Scientist: How does a nanobody grip a largely helical surface where acidic, basic and greasy side chains lie close together? That is the problem posed by this site on the CRISPR-associated endoribonuclease Cas2 from Chloroflexota.

The target sequence is: MRTLLIYDIVDDRIRGKVADLCLDYALKRLQYSAFIGDIPRTLSEELWLKISKLVLNQEHSIEMIPICAKDWADHRSSSGKPKPIPIVADDDDGWGERSDDDDQ

The starting nanobody is: EVQLVESGGGVVQPGGSLRLSCVASRISLISDIMAWYRQTPGNQRDWLATIFSADGIRYADSVKGRFTVSRDNAKNTVYLQMNSLRPEDTALYYCRDALNDYWGQGTLVTVSS

The predicted pose of the binder on its target:
Amino acid sequence: MRTLLIYDIVDDRIRGKVADLCLDYALKRLQYSAFIGDIPRTLSEELWLKISKLVLNQEHSIEMIPICAKDWADHRSSSGKPKPIPIVADDDDGWGERSDDDDQ
Amino acid sequence: EVQLVESGGGVVQPGGSLRLSCVASRISLISDIMAWYRQTPGNQRDWLATIFSADGIRYADSVKGRFTVSRDNAKNTVYLQMNSLRPEDTALYYCRDALNDYWGQGTLVTVSS
Repeated sequence: MRTLLIYDIVDDRIRGKVADLCLDYALKRLQYSAFIGDIPRTLSEELWLKISKLVLNQEHSIEMIPICAKDWADHRSSSGKPKPIPIVADDDDGWGERSDDDDQ
Repeated sequence: EVQLVESGGGVVQPGGSLRLSCVASRISLISDIMAWYRQTPGNQRDWLATIFSADGIRYADSVKGRFTVSRDNAKNTVYLQMNSLRPEDTALYYCRDALNDYWGQGTLVTVSS
């Protein structure tokens, strides 16, 4: 069964370790702190326990949501980037975008 | 102290093959969850594959069919066989012990014509 993992973790170091664990368990990053993948129940339970230990006494929220194959087959996905503006009217507010990278 | 040591990197032409090795130094056994990653300058590490002792092997879509992971417990080693190499495979390749949270120092692979 496909599993969606979503989290919000304040500490940058702990958040990075959780992302590494998600990748180690062959989950695919969907967005900044969102991962999806097909993992056996045994591995999902191990992953949950390891994440729970990492976030102990940390400000956090975590959701691990099982998704059945039928509902996943019907999901929709969209991504894209804006086209450059023909005349320069940029609003540079100093952060250039977090490189704009929503997935970490 | 446990160290993971990668080796087998080098320069190869497009379409070529390399086999990387990762050995745990200092008596520790490789763990039940071992992974390969790669990184190009200025970018985040990319996950490539994970081998589970009991639950098989998983690959990133970008390398599936070209890369193969294996483990040899008697030699305390994990391998990454890379075939049909492309210029975009040029990177520093890392071995990772996911269970114990260790990273190797990496071995450089350069694919250029």

Colleague: All the structures and outcomes we discuss are computed, not measured. Numbering runs sequentially along each chain, without an antibody scheme. We compare each mutant with the parent sequence, meaning the best design so far.

Scientist: Take lysine in place of the binder's Thr50, asparagine in place of Arg58, phenylalanine in place of Leu99 and glutamine in place of Asp101. The old residues hydrogen-bond to the target's Asp24 backbone, Asp38 backbone and Lys50, and pair with its Lys17, respectively. Is this an improvement?

Colleague: No, a large predicted regression, with no reliable placement on the target. Several polar contacts are at stake, so no single substitution can be blamed.

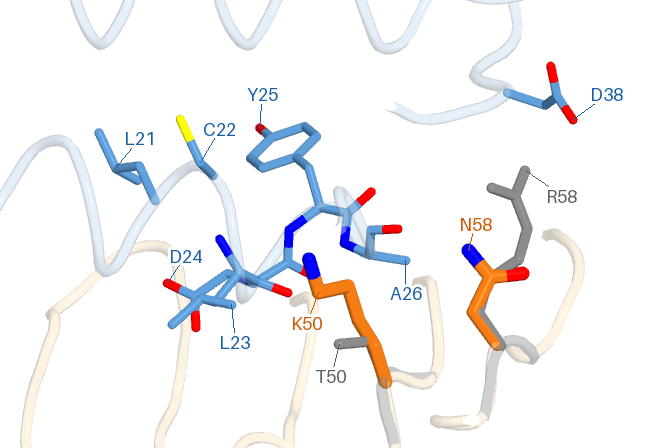
Asparagine at 58 and lysine at 50 are overlaid on the parent pose near target Asp24 and Asp38, with old side chains gray, new ones orange and target residues blue. Here and below, any dashes link polar atoms that lie close in one sampled model; only those that persist from model to model count as bonds in the text.

Scientist: In CDR2, Phe52 rests against the target's Tyr25 and Leu43. Does tyrosine in its place leave binding intact?

Colleague: No, it badly impairs predicted binding, and the pose becomes uncertain. Only a hydroxyl is added, and the contacts don't explain why that is so costly in this parent sequence.

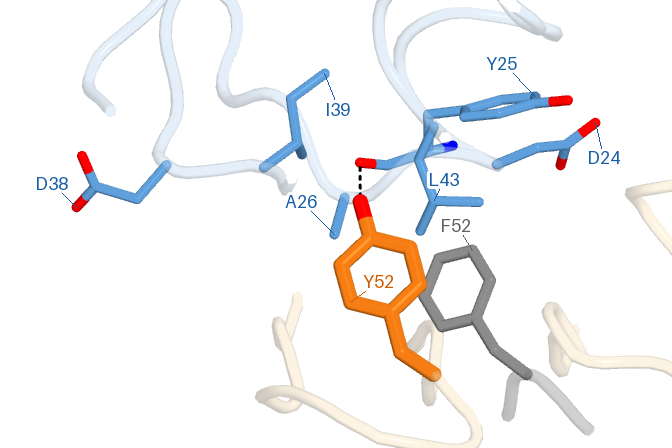
Tyrosine replaces Phe52 near target Asp24, Tyr25 and Leu43.

Scientist: Thr50, also in CDR2, lies against the target's Asp24 and bonds to its backbone. Would you expect tyrosine in place of Thr50 to loosen the hold?

Colleague: Yes, the modelled hold loosens greatly, with no convincing pose. A large ring probably cannot fit where threonine makes its short-range hydrogen bond.

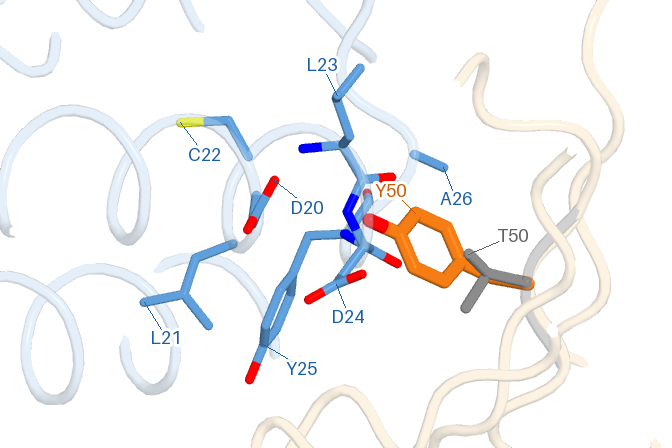
Tyrosine in place of Thr50 is overlaid on the parent pose near target Leu23, Asp24 and Tyr25.

Scientist: How should proline in place of Phe52, the ring against target Tyr25 and Leu43, be ranked?

Colleague: Far below the parent sequence in predicted binding. No dependable complex emerges. Proline removes the aromatic surface and constrains the backbone, and either could matter.

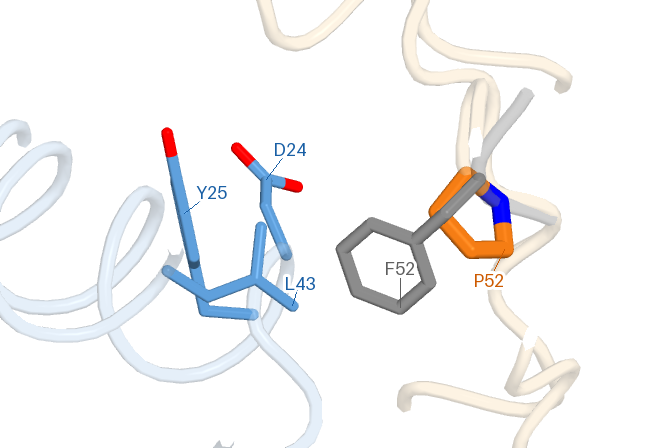
Proline in place of Phe52 is overlaid on the parent pose near target Tyr25 and Leu43.

Scientist: Consider tryptophan in place of Thr50, valine in place of Phe52, tyrosine in place of Arg96 and arginine in place of Ala98. Phe52 meets target Tyr25 and Leu43; the others surround Asp24, with Arg96 forming a salt bridge. Is the effect on affinity positive, negative or null?

Colleague: Strongly negative in the prediction, and the binder finds no clear position. Crowding Asp24 while removing its charge partner is a plausible cause, though the substitutions cannot be separated.

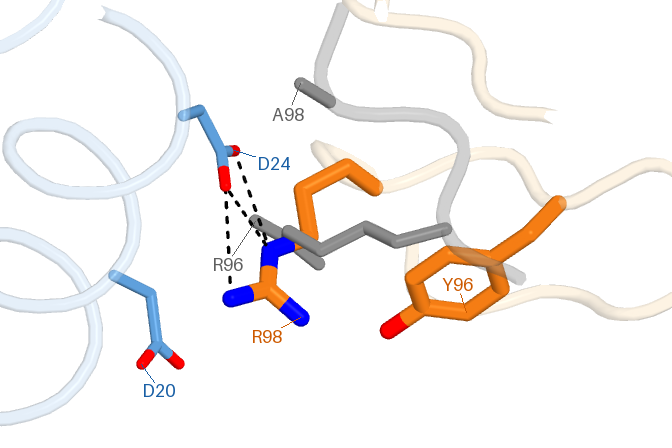
Arginine at 98 and tyrosine at 96 are shown with target Asp20 and Asp24.

Scientist: CDR2's Arg58 touches the target's Ala26 and bonds to its Asp38 backbone. With methionine in place of Arg58, does the nanobody bind more or less avidly?

Colleague: More avidly, the model suggests, so this becomes the parent sequence. Methionine contacts Ala26 and Ile39, and a flexible, uncharged chain probably suits that nonpolar patch. Elsewhere, the binder's Gln44 reaches Asp103 and Gln104 in the target's tail, and its Asp101 sits near the like-charged target Asp20. Ile33, Asp55 and Leu99 of the binder lose contacts, so the gain may not be purely local.

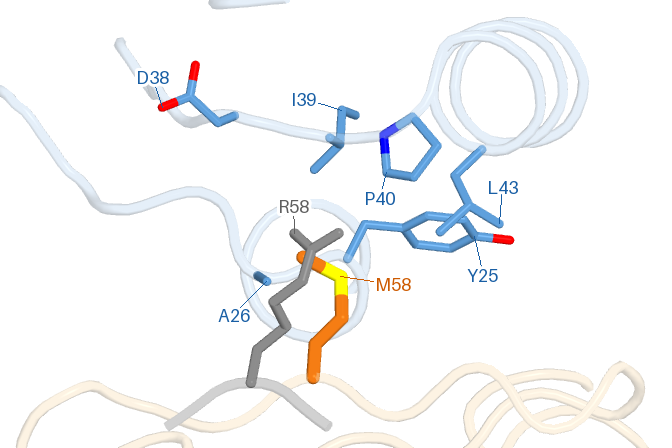
Methionine replaces Arg58 near target Ala26, Asp38 and Ile39.

Scientist: Does histidine in place of Thr50, which still bonds to the target's Asp24 backbone, represent an improvement?

Colleague: No, predicted binding falls sharply and the placement is unreliable. Histidine can form hydrogen bonds, but its ring presumably has the wrong size and reach.

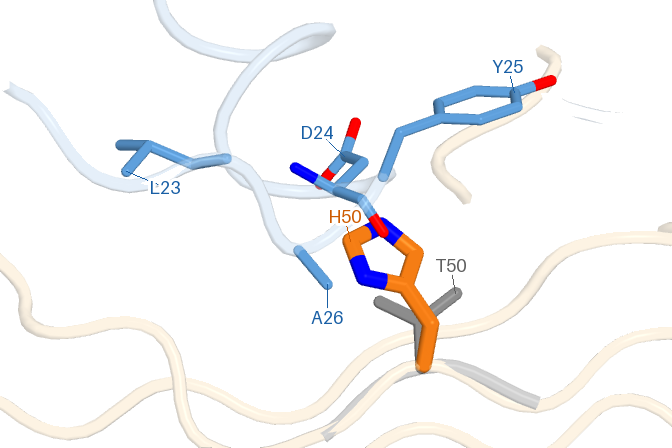
Histidine in place of Thr50 is overlaid on the parent pose near target Asp24 and Tyr25.

Scientist: Gly56 in CDR2 has no consistent contact with the target. Does glutamate in its place leave binding intact?

Colleague: Yes, and it improves predicted binding, so we carry it forward. Glutamate only grazes the target's Leu43, while the binder's Gln44 stops resting on Gln104. Those contacts hardly explain the gain; replacing glycine may steady the loop.

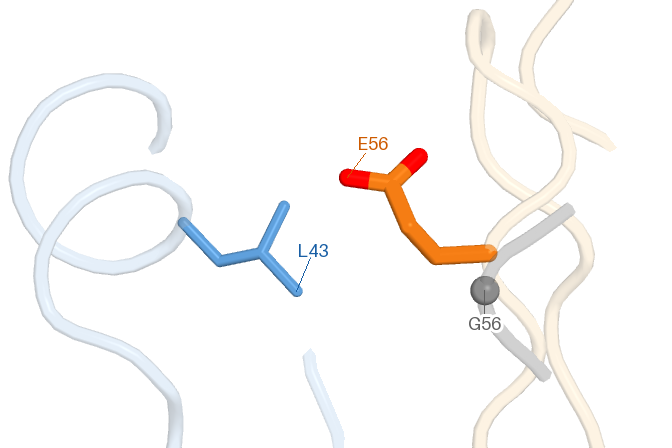
Glutamate replaces Gly56 beside target Leu43.

Scientist: Now take proline in place of Ile33 in CDR1, tyrosine in place of Phe52, glutamine in place of Glu56 and glutamate in place of Leu99 in CDR3. Phe52 lies against target Tyr25 and Leu43. Ile33 brushes Tyr25, Glu46 and Lys50, Glu56 brushes Leu43, and Leu99 brushes Lys50. Would you expect a looser hold?

Colleague: No, the predicted hold tightens, and all these substitutions enter the parent sequence. Tyr52 keeps the ring contacts and adds a hydrogen bond to the target's Asp24 backbone. Gln56 settles against Leu43, Glu99 forms a salt bridge with Lys50, and Pro33 makes only light contact. The new polar pairings may help, but none can take sole credit. Tyrosine at 52 fares badly alone in the starting design, so its value apparently depends on its surroundings.

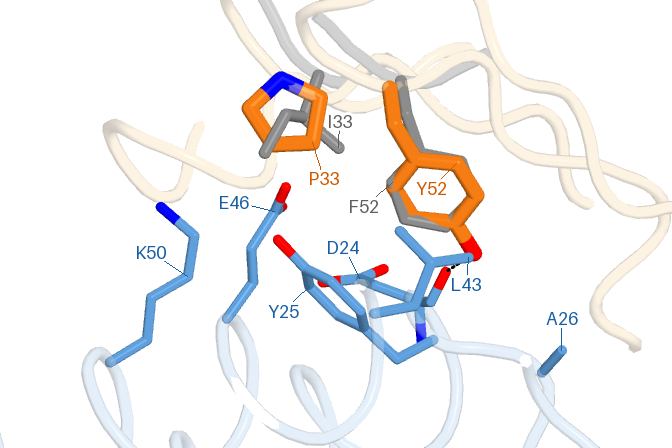
Tyrosine at 52 and proline at 33 are shown with target Asp24, Tyr25, Leu43 and Lys50.

Scientist: Next come glycine in place of Thr50, glutamine in place of Tyr52, asparagine in place of Ala98 and aspartate in place of Glu99. The first three old residues contact target Asp24, and the last pairs with Lys50. How does this mutant rank?

Colleague: Far below the parent sequence in the prediction, without a trustworthy pose. Losing both the threonine and the aromatic ring could undo the fit around Asp24, though the other substitutions may contribute.

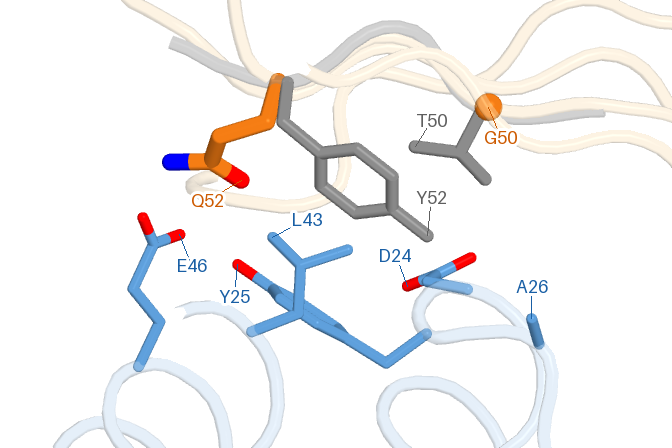
Glutamine at 52 and glycine at 50 are overlaid on the parent pose near target Asp24, Tyr25 and Leu43.

Scientist: What about aspartate in place of Pro33, methionine in place of Ala98, aspartate in place of Glu99 and tryptophan in place of Asp101? The old residues respectively skim target Tyr25 and Lys50, touch Asp24, pair with Lys50 and sit near Asp20. What is the effect on affinity?

Colleague: Strongly negative, as computed, despite new contacts. Both aspartates pair with the target's Lys50, Met98 lies against Asp24 and Tyr25, and Trp101 meets Lys17, Leu21 and Leu54. But Asp33 also approaches the target's Glu46. Repulsion there, or bulk in CDR3, might outweigh the additions.

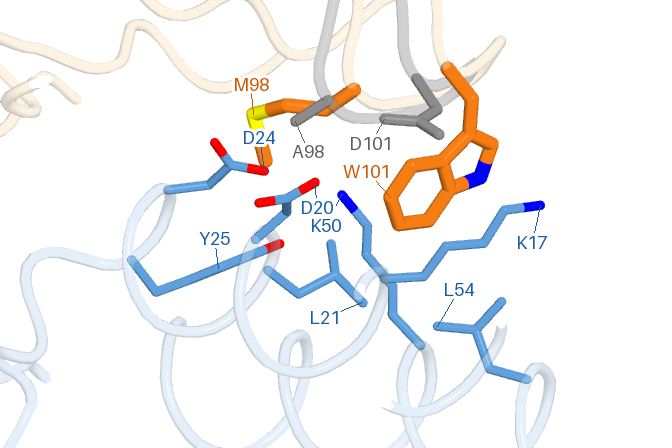
Tryptophan at 101 and methionine at 98 are shown with target Lys17, Leu21, Asp24, Tyr25 and Leu54.

Scientist: With only tyrosine in place of Pro33, that light contact with target Tyr25 and Lys50, is binding more or less avid?

Colleague: Much less avid, the model suggests, and no pose is convincing. The ring may be too large for that space, or proline may help shape CDR1.

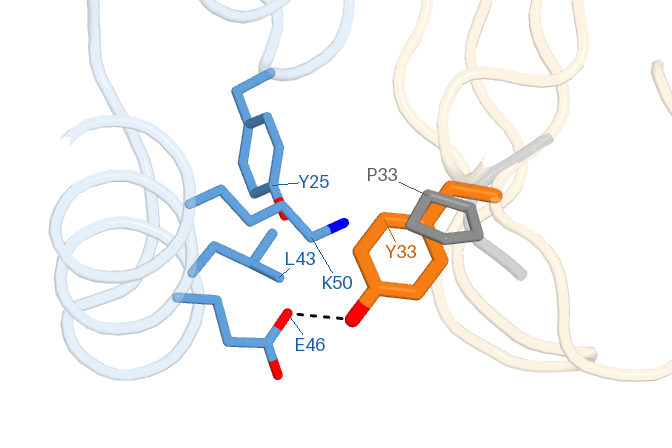
Tyrosine replaces Pro33 near target Tyr25, Glu46 and Lys50.

Scientist: Take asparagine in place of Thr50, valine in place of Gln56, phenylalanine in place of Met58 and tyrosine in place of Glu99. Thr50 bonds to target Asp24, Gln56 touches Leu43, Met58 now covers Ala26, Pro40 and Leu43, and Glu99 pairs with Lys50. Is this an improvement?

Colleague: No, a large predicted regression with an unresolved placement. The salt bridge cannot survive and the threonine is gone, so we cannot judge valine or phenylalanine individually.

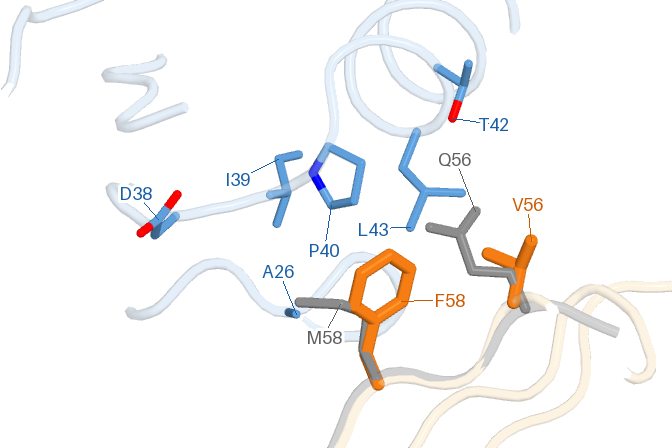
Phenylalanine at 58 and valine at 56 are overlaid on the parent pose near target Ala26, Pro40 and Leu43.

Scientist: Does isoleucine in place of Thr50, the partner of the target's Asp24 backbone, leave binding intact?

Colleague: No, modelled binding is severely impaired and the pose is doubtful. Isoleucine keeps threonine's branching but is larger and lacks its hydroxyl, which suggests that this position needs a compact hydrogen-bonding group.

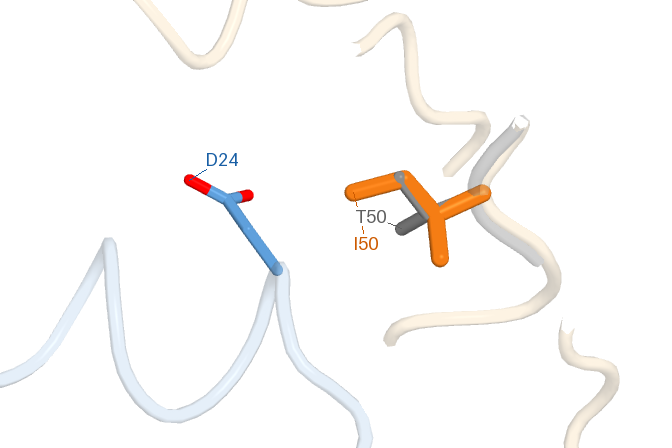
Isoleucine in place of Thr50 is overlaid on the parent pose beside target Asp24.

Scientist: Consider serine in place of Thr50, glutamate in place of Tyr52, lysine in place of Arg96 and methionine in place of Glu99. The first three old residues bond to target Asp24, and the last to Lys50. Would the hold loosen?

Colleague: Yes, greatly, according to the prediction, which yields no secure pose. Serine and lysine are conservative substitutions, but glutamate puts a negative charge near Asp24 and methionine cannot pair with Lys50. Those changes could mask any tolerance for the milder ones.

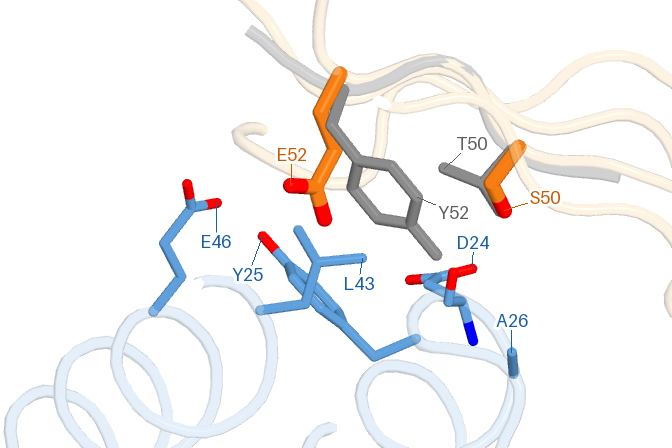
Glutamate at 52 and serine at 50 are overlaid on the parent pose near target Asp24, Tyr25 and Leu43.

Scientist: Tyr52 bonds to the target's Asp24 backbone and rests on Tyr25 and Leu43. Where does leucine in its place rank?

Colleague: Far below the parent sequence in predicted binding. Leucine retains the Leu43 contact but loses Tyr25 and the hydrogen bond. Hydrophobicity alone seems insufficient here.

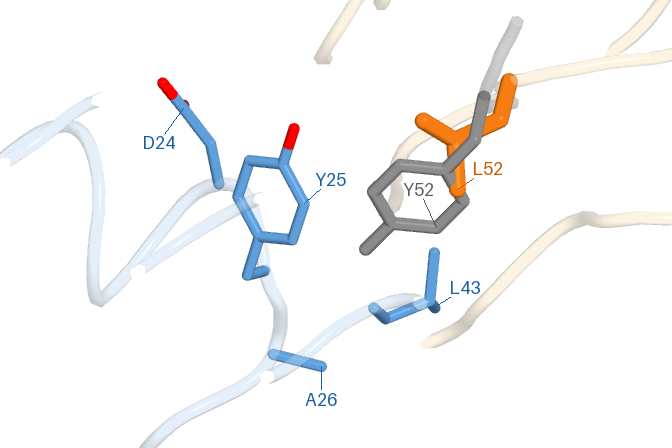
Leucine replaces Tyr52 near target Asp24, Tyr25 and Leu43.

Scientist: Is the effect of isoleucine in place of Gln56, which lies against target Leu43, positive, negative or null?

Colleague: Essentially null in the prediction, so glutamine stays. Isoleucine lightly touches the target's Thr42 and Leu43, suggesting a tolerant position at the interface's edge.

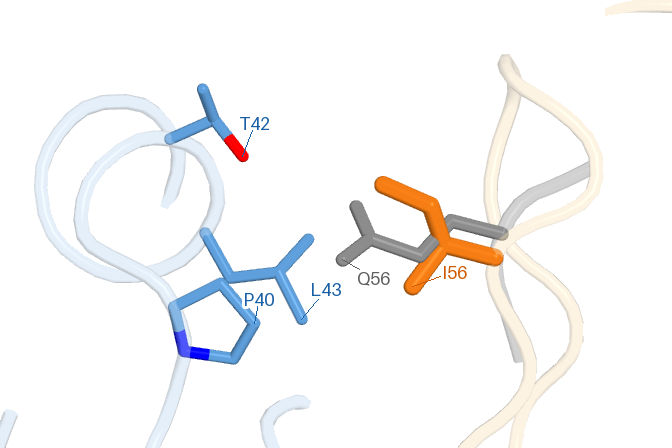
Isoleucine replaces Gln56 near target Pro40, Thr42 and Leu43.

Scientist: Which design comes out best overall?

Colleague: The one with Pro33, Tyr52, Gln56, Met58 and Glu99. Its predicted binding is far better than the starting design's, and its interface is modelled with confidence.

Its sequence is: EVQLVESGGGVVQPGGSLRLSCVASRISLISDPMAWYRQTPGNQRDWLATIYSADQIMYADSVKGRFTVSRDNAKNTVYLQMNSLRPEDTALYYCRDAENDYWGQGTLVTVSS

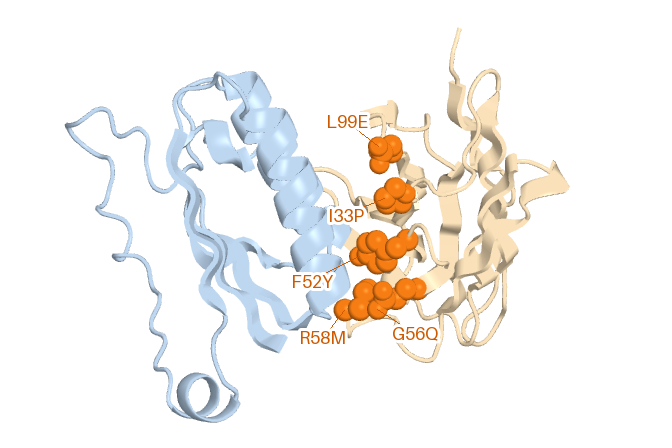
The final complex shows the target in pale blue and the binder in pale orange, with side chains that differ from the start as orange spheres.

Scientist: So what does this target want from a binder?

Colleague: The predictions favor a close polar fit around the target's Asp24. The binder's Tyr37, Thr50 and Tyr52 bond to its backbone, Tyr37 and Arg96 engage its side chain, and little Ala98 sits alongside. Framework Trp47 bonds to the target's Leu23 backbone and covers Leu23 and Ala26, although neither it nor Tyr37 is varied here.

Around that core, they favor an aromatic ring at binder position 52 against Tyr25 and Leu43, with tyrosine suiting the final context, and flexible, nonpolar methionine at 58. Glutamate at 99 complements the target's Lys50, though its benefit is not isolated, while 56 accepts glutamine or isoleucine. They argue against replacing Thr50, removing the ring at 52, or putting a bulky aromatic at 33.